# Shaping a nanobody against a GntR family regulator

The target was a GntR family transcriptional regulator from Burkholderiaceae.

Target sequence: MHTHKPAVARPHSLVAKTLDGLIEIVIATGAGGRIPTQDEISKRFRVSRTVLREALSKLELLNVITVRPKTGTTVNASAEWHTVNADVVSWRVRAGEKSEDVINGTVSLARELVMQHRAPVAEAVVASFRAKSRQA

Starting nanobody, numbered sequentially along the chain: QVQLQESGGGLVQAGGSLRLSCAASGTDFSTNAMGWYRQAPGKQREWVAGITSSGITNYADFVKGRFTISRDNAKNTVFLQMNSLKPEDTAVYYCNRLGIRGDDEDNPWGKGTQVTVSS

All structures and binding outcomes described here were computed predictions, with no measured affinities behind them.

## CDR1 and CDR2 beside the target's Glu24 helix

Round 1 made the changes Ala33Thr and Thr52Ile in the starting nanobody, and predicted affinity was far lower. Originally, Ala33 in CDR1 rested against target Ile27, while Thr52 in CDR2 hydrogen-bonded to target Glu24 and lay against Ile27 and Ala28 of the same helix. The variant could not be placed reliably on the target. Isoleucine lacks threonine's hydroxyl, and both changes added bulk, so a lost bond or crowding may have been responsible. The starting design remained the template, the best design so far and the basis for the next round.

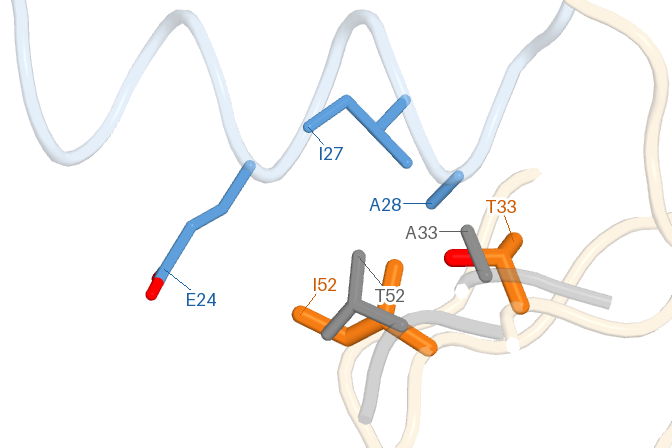
Thr52Ile and Ala33Thr near target Glu24, Ile27 and Ala28, with old side chains in gray, new ones in orange and target residues in blue. Dashes in these pictures mark polar contacts in a single prediction; the text follows the consensus of the predictions, so the two can differ.

Round 2 combined Ile56Pro with Asn58Tyr, both in CDR2, and ranked far lower. In the template, Ile56 leaned on target Glu24 and Ile25. Binder Asn58 touched target Ala28 and hydrogen-bonded to target Thr29 and the backbone of target Arg34. No dependable complex emerged for the variant. Proline may have distorted the strand, or tyrosine may have been too long for a site that suited a small amide.

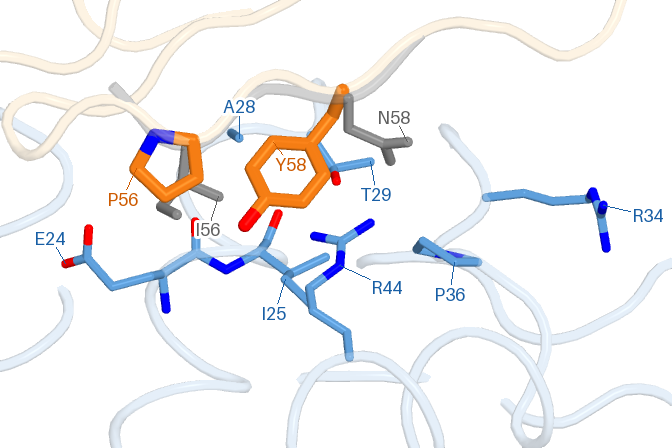
Asn58Tyr and Ile56Pro, laid onto the template's pose, near target Glu24, Ile25, Thr29 and Arg34.

## CDR3 and its neighbors at the end of the helix

Round 3 introduced Ser54Lys in CDR2 and Leu98Asn in CDR3, which together were predicted to strengthen binding greatly. Ser54 had hydrogen-bonded to target Glu24; the longer, positively charged lysine lay along that glutamate and formed a salt bridge with it, despite the nearby positive charge of target Arg94. Leu98 had rested on target Ala28, whereas asparagine hydrogen-bonded to the backbone of target Ile27 and Ala28. Carbonyls at the end of a helix are often free to accept such bonds.

Elsewhere, binder Gly99 gained a backbone hydrogen bond with target Ala31, and binder Ile100 met target Val26 and Gly30. Binder Ala33 and Trp47 eased away from target Ile27 and Gly30, respectively. The gain could not be assigned to either change alone, and both entered the template.

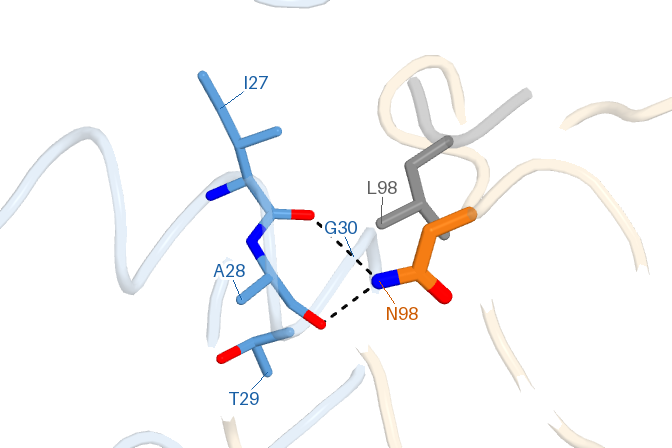
Leu98Asn beside target Ile27, Ala28, Thr29 and Gly30.

Round 4 tested Asn98Met with Gly99Gln, and predicted affinity was higher. Methionine gave up the asparagine's hydrogen bonds and instead settled against target Ala28 and Thr29. Gln99 kept the bond to target Ala31, which ran between backbones and needed no side chain. Binder Ile100 gained contact with target Ile27 while losing its packing against target Gly30 and Ser78, and binder Lys54 lost its salt bridge.

A flexible, nonpolar side chain may have fitted the helix end better, or replacing glycine may have steadied the loop. Both changes were carried forward, so the template now held Lys54, Met98 and Gln99.

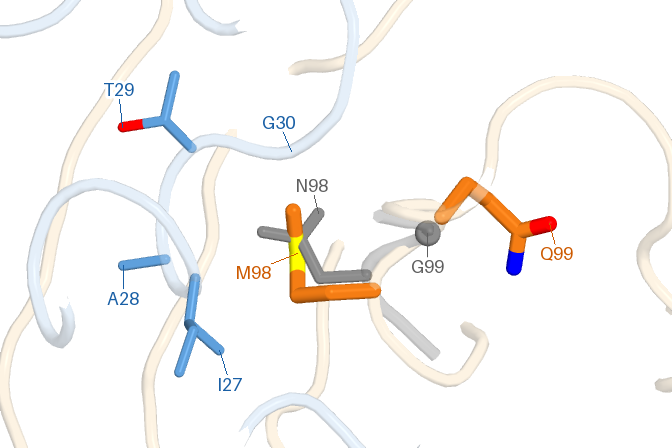
Asn98Met and Gly99Gln with target residues Ile27 through Gly30.

Round 5 paired Ala33Lys with Gln99Asn and ranked lower than this template. Ala33 had only grazed target Ile27, but lysine reached both Ile27 and Ala95 on the target and hydrogen-bonded to the latter's backbone. Asn99 lost the backbone bond to target Ala31. The Lys54 salt bridge returned, while framework Trp47 parted from target Gly33. The lost contacts, or the cost of partly burying a lysine, perhaps outweighed the additions. Neither change was kept.

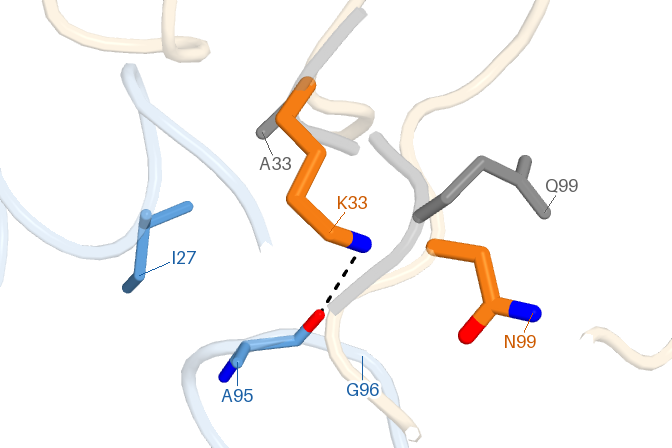
Ala33Lys and Gln99Asn with target Ile27, Ala95 and Gly96.

## Along the CDR2 hairpin

Round 6, Thr57Leu with Asn58Ser, was predicted to weaken binding sharply. Thr57 had bonded to target Arg44 through its own backbone, which leucine could in principle also do. Asn58 had sat against target Ala28 and Pro36 while bonding to target Thr29 and Arg34. The variant had no trustworthy binding geometry. Serine was plausibly too short to span those partners, although an effect of the leucine could not be excluded.

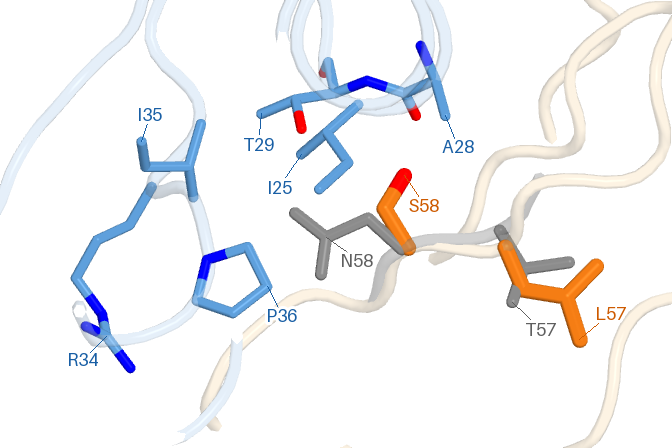
Asn58Ser and Thr57Leu, superimposed on the template's pose, with target Ala28, Thr29, Arg34 and Pro36.

In round 7, Gly50Ser and Lys54Leu gave a far lower predicted affinity. Gly50 had lain just within reach of target Ala28, and Lys54 had stretched along target Glu24. The variant's position was too uncertain to read contacts from. Even a small side chain at position 50 may have crowded the interface, while leucine removed a positive charge beside an acidic residue.

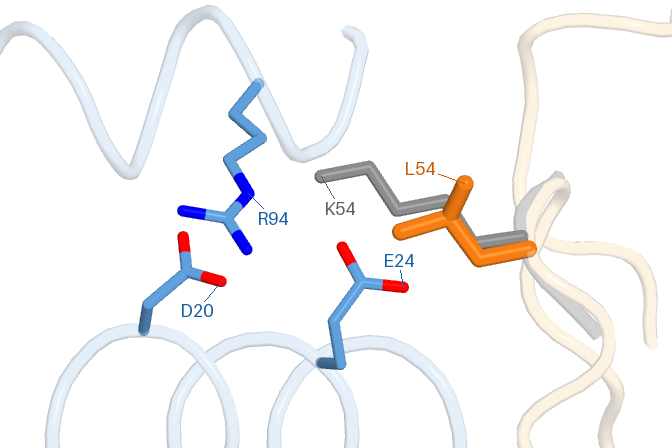
Lys54Leu, laid onto the template's pose, near target Asp20, Glu24 and Arg94.

Round 8 brought in Ile56Trp and Thr57Ile, and predicted affinity was essentially unchanged. Tryptophan retained the contacts with target Glu24 and Ile25 and spread onto target Gly21, Arg44 and Phe45. Ile57 preserved the backbone bond to target Arg44. This edge of the interface apparently had room for a large ring, but the broader contact brought no clear benefit, and the template stayed as it was.

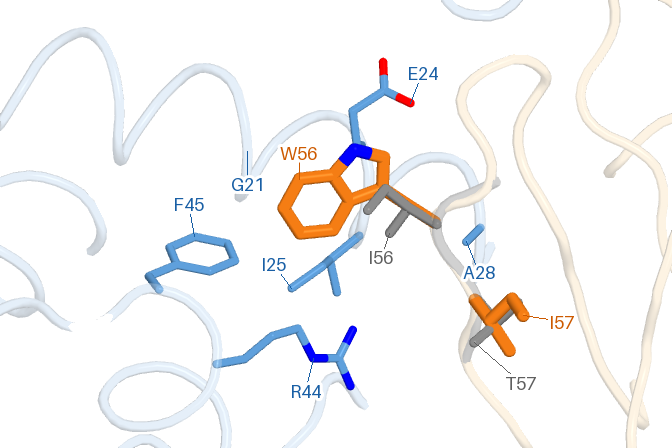
Ile56Trp and Thr57Ile beside target Gly21, Glu24, Ile25, Arg44 and Phe45.

The round 9 variant, carrying Ala33Glu and Ile56Met, ranked lower. Glutamate pressed against target Ile27, which alanine had only brushed, and methionine added target Phe45 to the contacts of Ile56. Meanwhile, binder Met98 drew away from target Ala28. Since position 56 had accepted tryptophan, the likelier cost was a charge placed against a nonpolar side chain. That reading also fitted Lys33 in round 5, though neither round isolated the position.

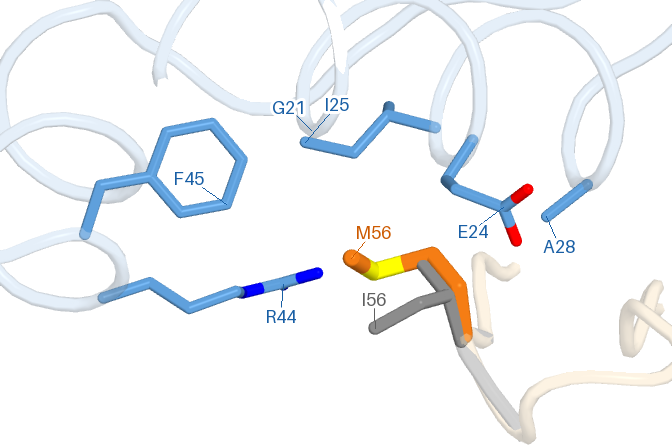
Ile56Met with target Glu24, Ile25, Arg44 and Phe45.

Round 10 joined Thr52Asn to the reversal Met98Asn, a pair predicted to weaken binding. Asn52 kept threonine's hydrogen bond to target Glu24 and added a bond to that residue's backbone, while still touching target Ile27 and Ala28. Asn98 again exchanged nonpolar contact for bonds to the backbone of those last two residues.

The Lys54 salt bridge reappeared, binder Trp47 bonded to the backbone of target Thr29, and binder Ala33 closed on target Ile27. However, binder Asn58 and Ile100 lost contact with target Ala28 and Ile27, respectively. Polar groups must shed water before they pair, so the new bonds may have been worth less than the lost packing. The template kept Thr52 and Met98.

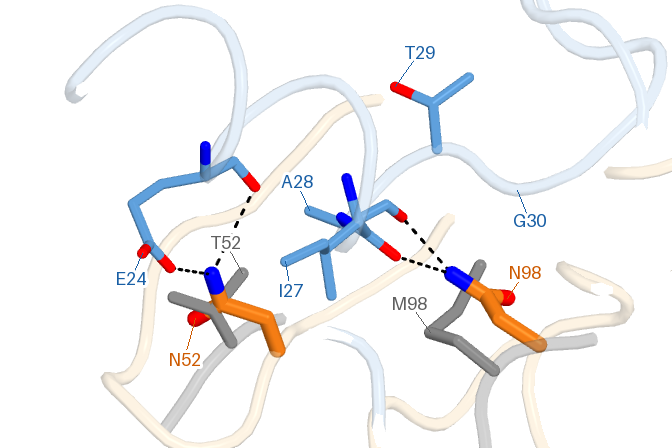
Thr52Asn and Met98Asn near target Glu24, Ile27, Ala28 and Thr29.

With Gly50Asn and Thr52Tyr, round 11 ranked far lower. Both original residues were small and faced the helix, Gly50 near target Ala28 and Thr52 against target Glu24, Ile27 and Ala28. No convincing complex was obtained. Larger side chains probably held the hairpin away from the helix, in keeping with rounds 1 and 7.

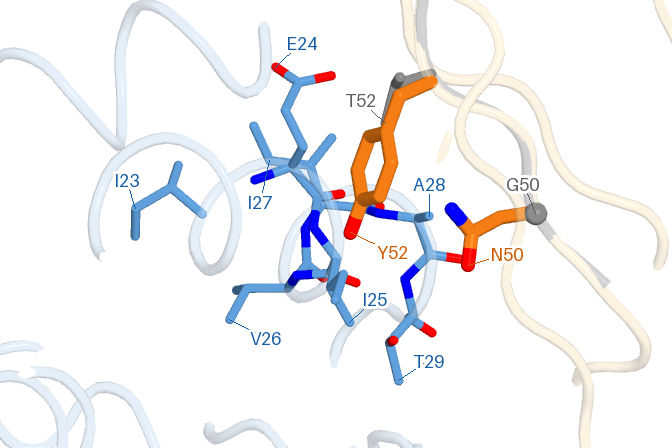
Thr52Tyr and Gly50Asn, overlaid on the template's pose, along target residues Ile23 through Thr29.

## CDR2 and the CDR3 contacts near target Trp81 and Glu97

Round 12 made the changes Asn58Trp and Ile100Thr, and predicted affinity fell steeply. Ile100 had nestled among target Val26, Ile27, Trp81 and Ala95, with its backbone hydrogen-bonded to target Ser78. The variant could not be positioned with confidence. Threonine offered that hydrophobic patch less nonpolar surface, and tryptophan was unlikely to reproduce the bonds from Asn58 to target Thr29 and Arg34. Either could have accounted for the drop.

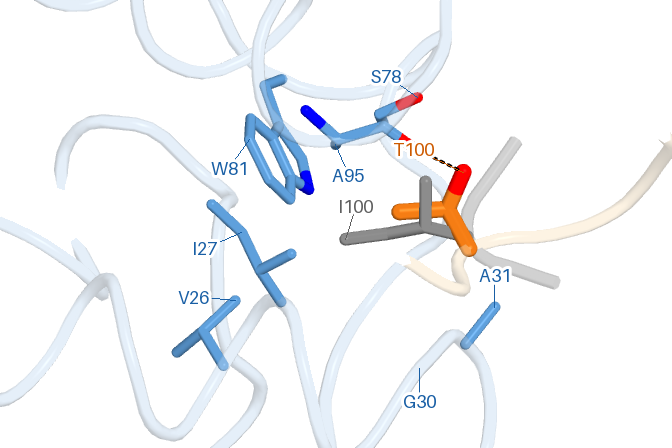
Ile100Thr among target Val26, Ile27, Ser78, Trp81 and Ala95.

In round 13, Ile56Arg and Arg101Thr were predicted to weaken binding severely. Arg101 had lain against target Glu97 and formed a salt bridge with it, though close to target Arg92. Threonine could not supply that charge pairing. Arginine at position 56, meanwhile, put a positive charge where isoleucine had covered target Ile25, not far from target Arg44. Both explanations remained tentative because the modelled complex was unreliable.

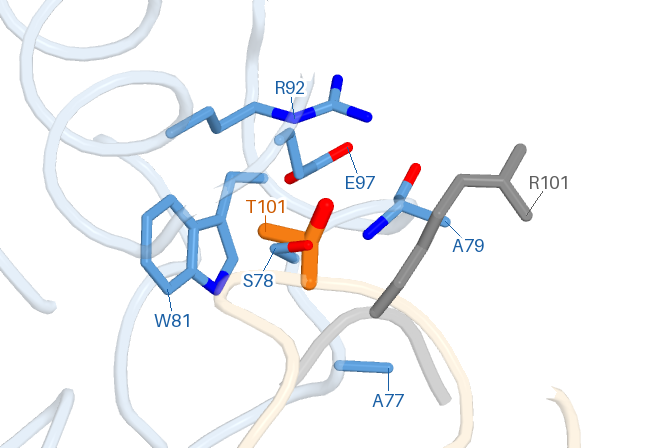
Arg101Thr, laid onto the template's pose, near target Ser78, Trp81, Arg92 and Glu97.

Round 14 combined Gly50Ser with Ile51Leu and ranked far lower. Both original residues only skimmed target Ala28, and the variant found no well-defined placement, so direct contacts explained little. Every variant with a side chain at position 50 had ranked far lower, suggesting a need for glycine's small size or backbone freedom, although each also carried a second change.

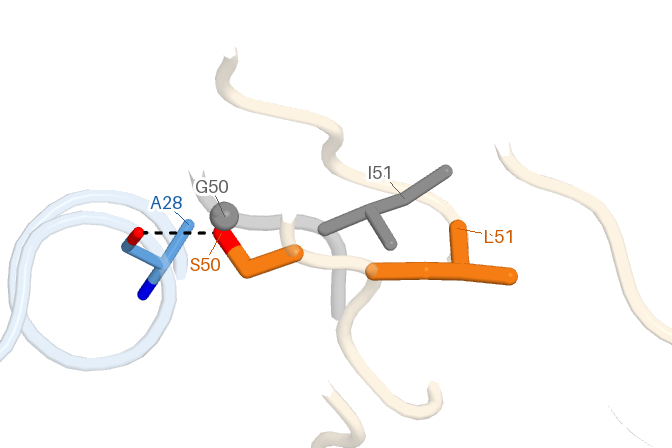
Gly50Ser and Ile51Leu beside target Ala28.

Round 15 introduced Ile100Tyr and Arg101Trp, and predicted affinity was lower. Tyrosine still touched target Ile27 and Ala95 and bonded to the Ile27 backbone, but lost target Val26 and Trp81 and the backbone pairing with target Ser78. Tryptophan replaced the salt bridge with hydrogen bonds to target Ser78 and Glu97, and lay against target Ala79, Arg92 and Glu97.

Binder Asp106 gained a salt bridge with target Lys98, and binder Trp47 touched target Gly30. Yet binder Asn58, Met98 and Gln99 lost their respective interactions with target Pro36, Ala28 and Ala31. The bulky rings appeared to have shifted the loop from its earlier seat, and neither was retained.

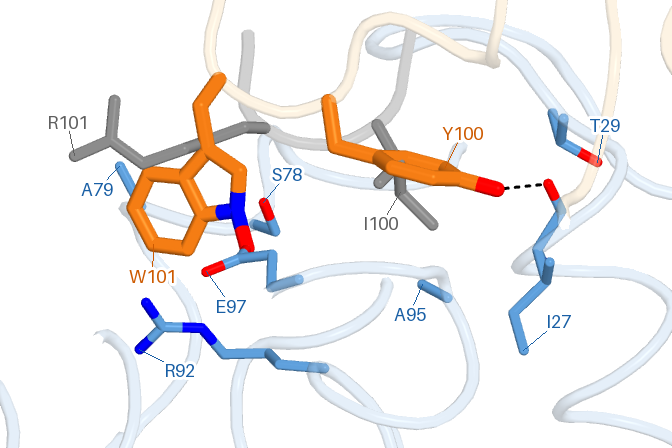
Ile100Tyr and Arg101Trp with target Ile27, Ser78, Arg92, Ala95 and Glu97.

Round 16, Ile100Asn with Gly102Tyr, ranked lower than the template. Asparagine maintained the backbone pairing with target Ser78 but none of isoleucine's hydrophobic contacts. Gly102 had lightly touched target Ala31 and Ala77, whereas tyrosine found no lasting partner. The binder's Asp106 and Trp47 gained the same contacts as in round 15, and its Asn58 and Gln99 suffered the same losses. Leaving the hydrophobic patch unfilled was the most plausible cost.

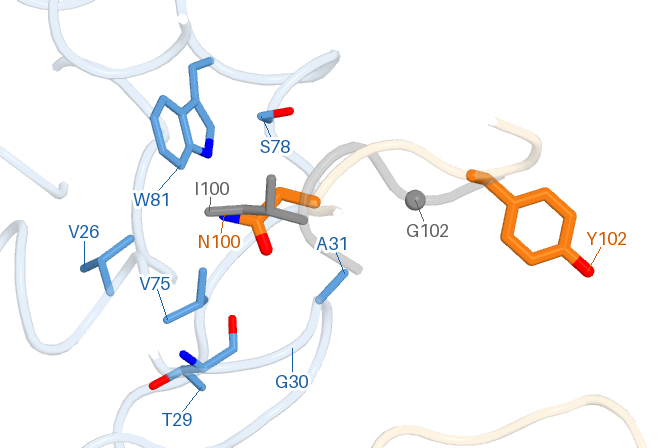
Ile100Asn and Gly102Tyr near target Val26, Ala31, Ser78 and Trp81.

## The whole interface

The best design overall was the template from round 4. It differed from the starting nanobody by Ser54Lys, Leu98Met and Gly99Gln, and its predicted affinity was far higher.

Final sequence: QVQLQESGGGLVQAGGSLRLSCAASGTDFSTNAMGWYRQAPGKQREWVAGITSKGITNYADFVKGRFTISRDNAKNTVFLQMNSLKPEDTAVYYCNRMQIRGDDEDNPWGKGTQVTVSS

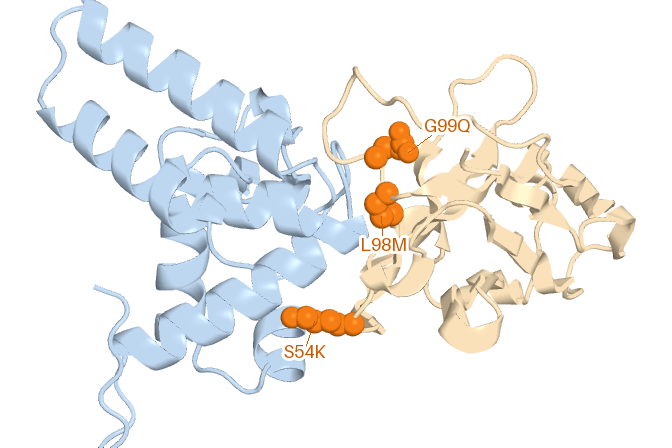
The final complex, with the target in pale blue, the nanobody in pale orange, and the side chains of Ser54Lys, Leu98Met and Gly99Gln as orange spheres.

The predictions favored a binder that fitted closely around the target helix from Glu24 to Thr29, although the paired changes made each single-position preference an inference. In CDR2, that meant glycine at 50, a small hydrogen-bonding residue such as threonine at 52, lysine at 54 beside target Glu24, a nonpolar side chain at 56 and asparagine at 58. Framework Trp47 and Asp61, never varied, supplied packing and a salt bridge with target Arg34, respectively. In CDR3, the favored set was methionine at 98, glutamine at 99 with its backbone bonded to target Ala31, a branched hydrophobic side chain at 100, and arginine at 101 opposite target Glu97.

The predictions disfavored added bulk at binder positions 50 and 52, charge at 33, proline or arginine at 56, replacement of Asn58, and polar or aromatic residues at 100. Extra hydrogen bonds and salt bridges did not reliably raise predicted affinity when existing packing was lost along the way.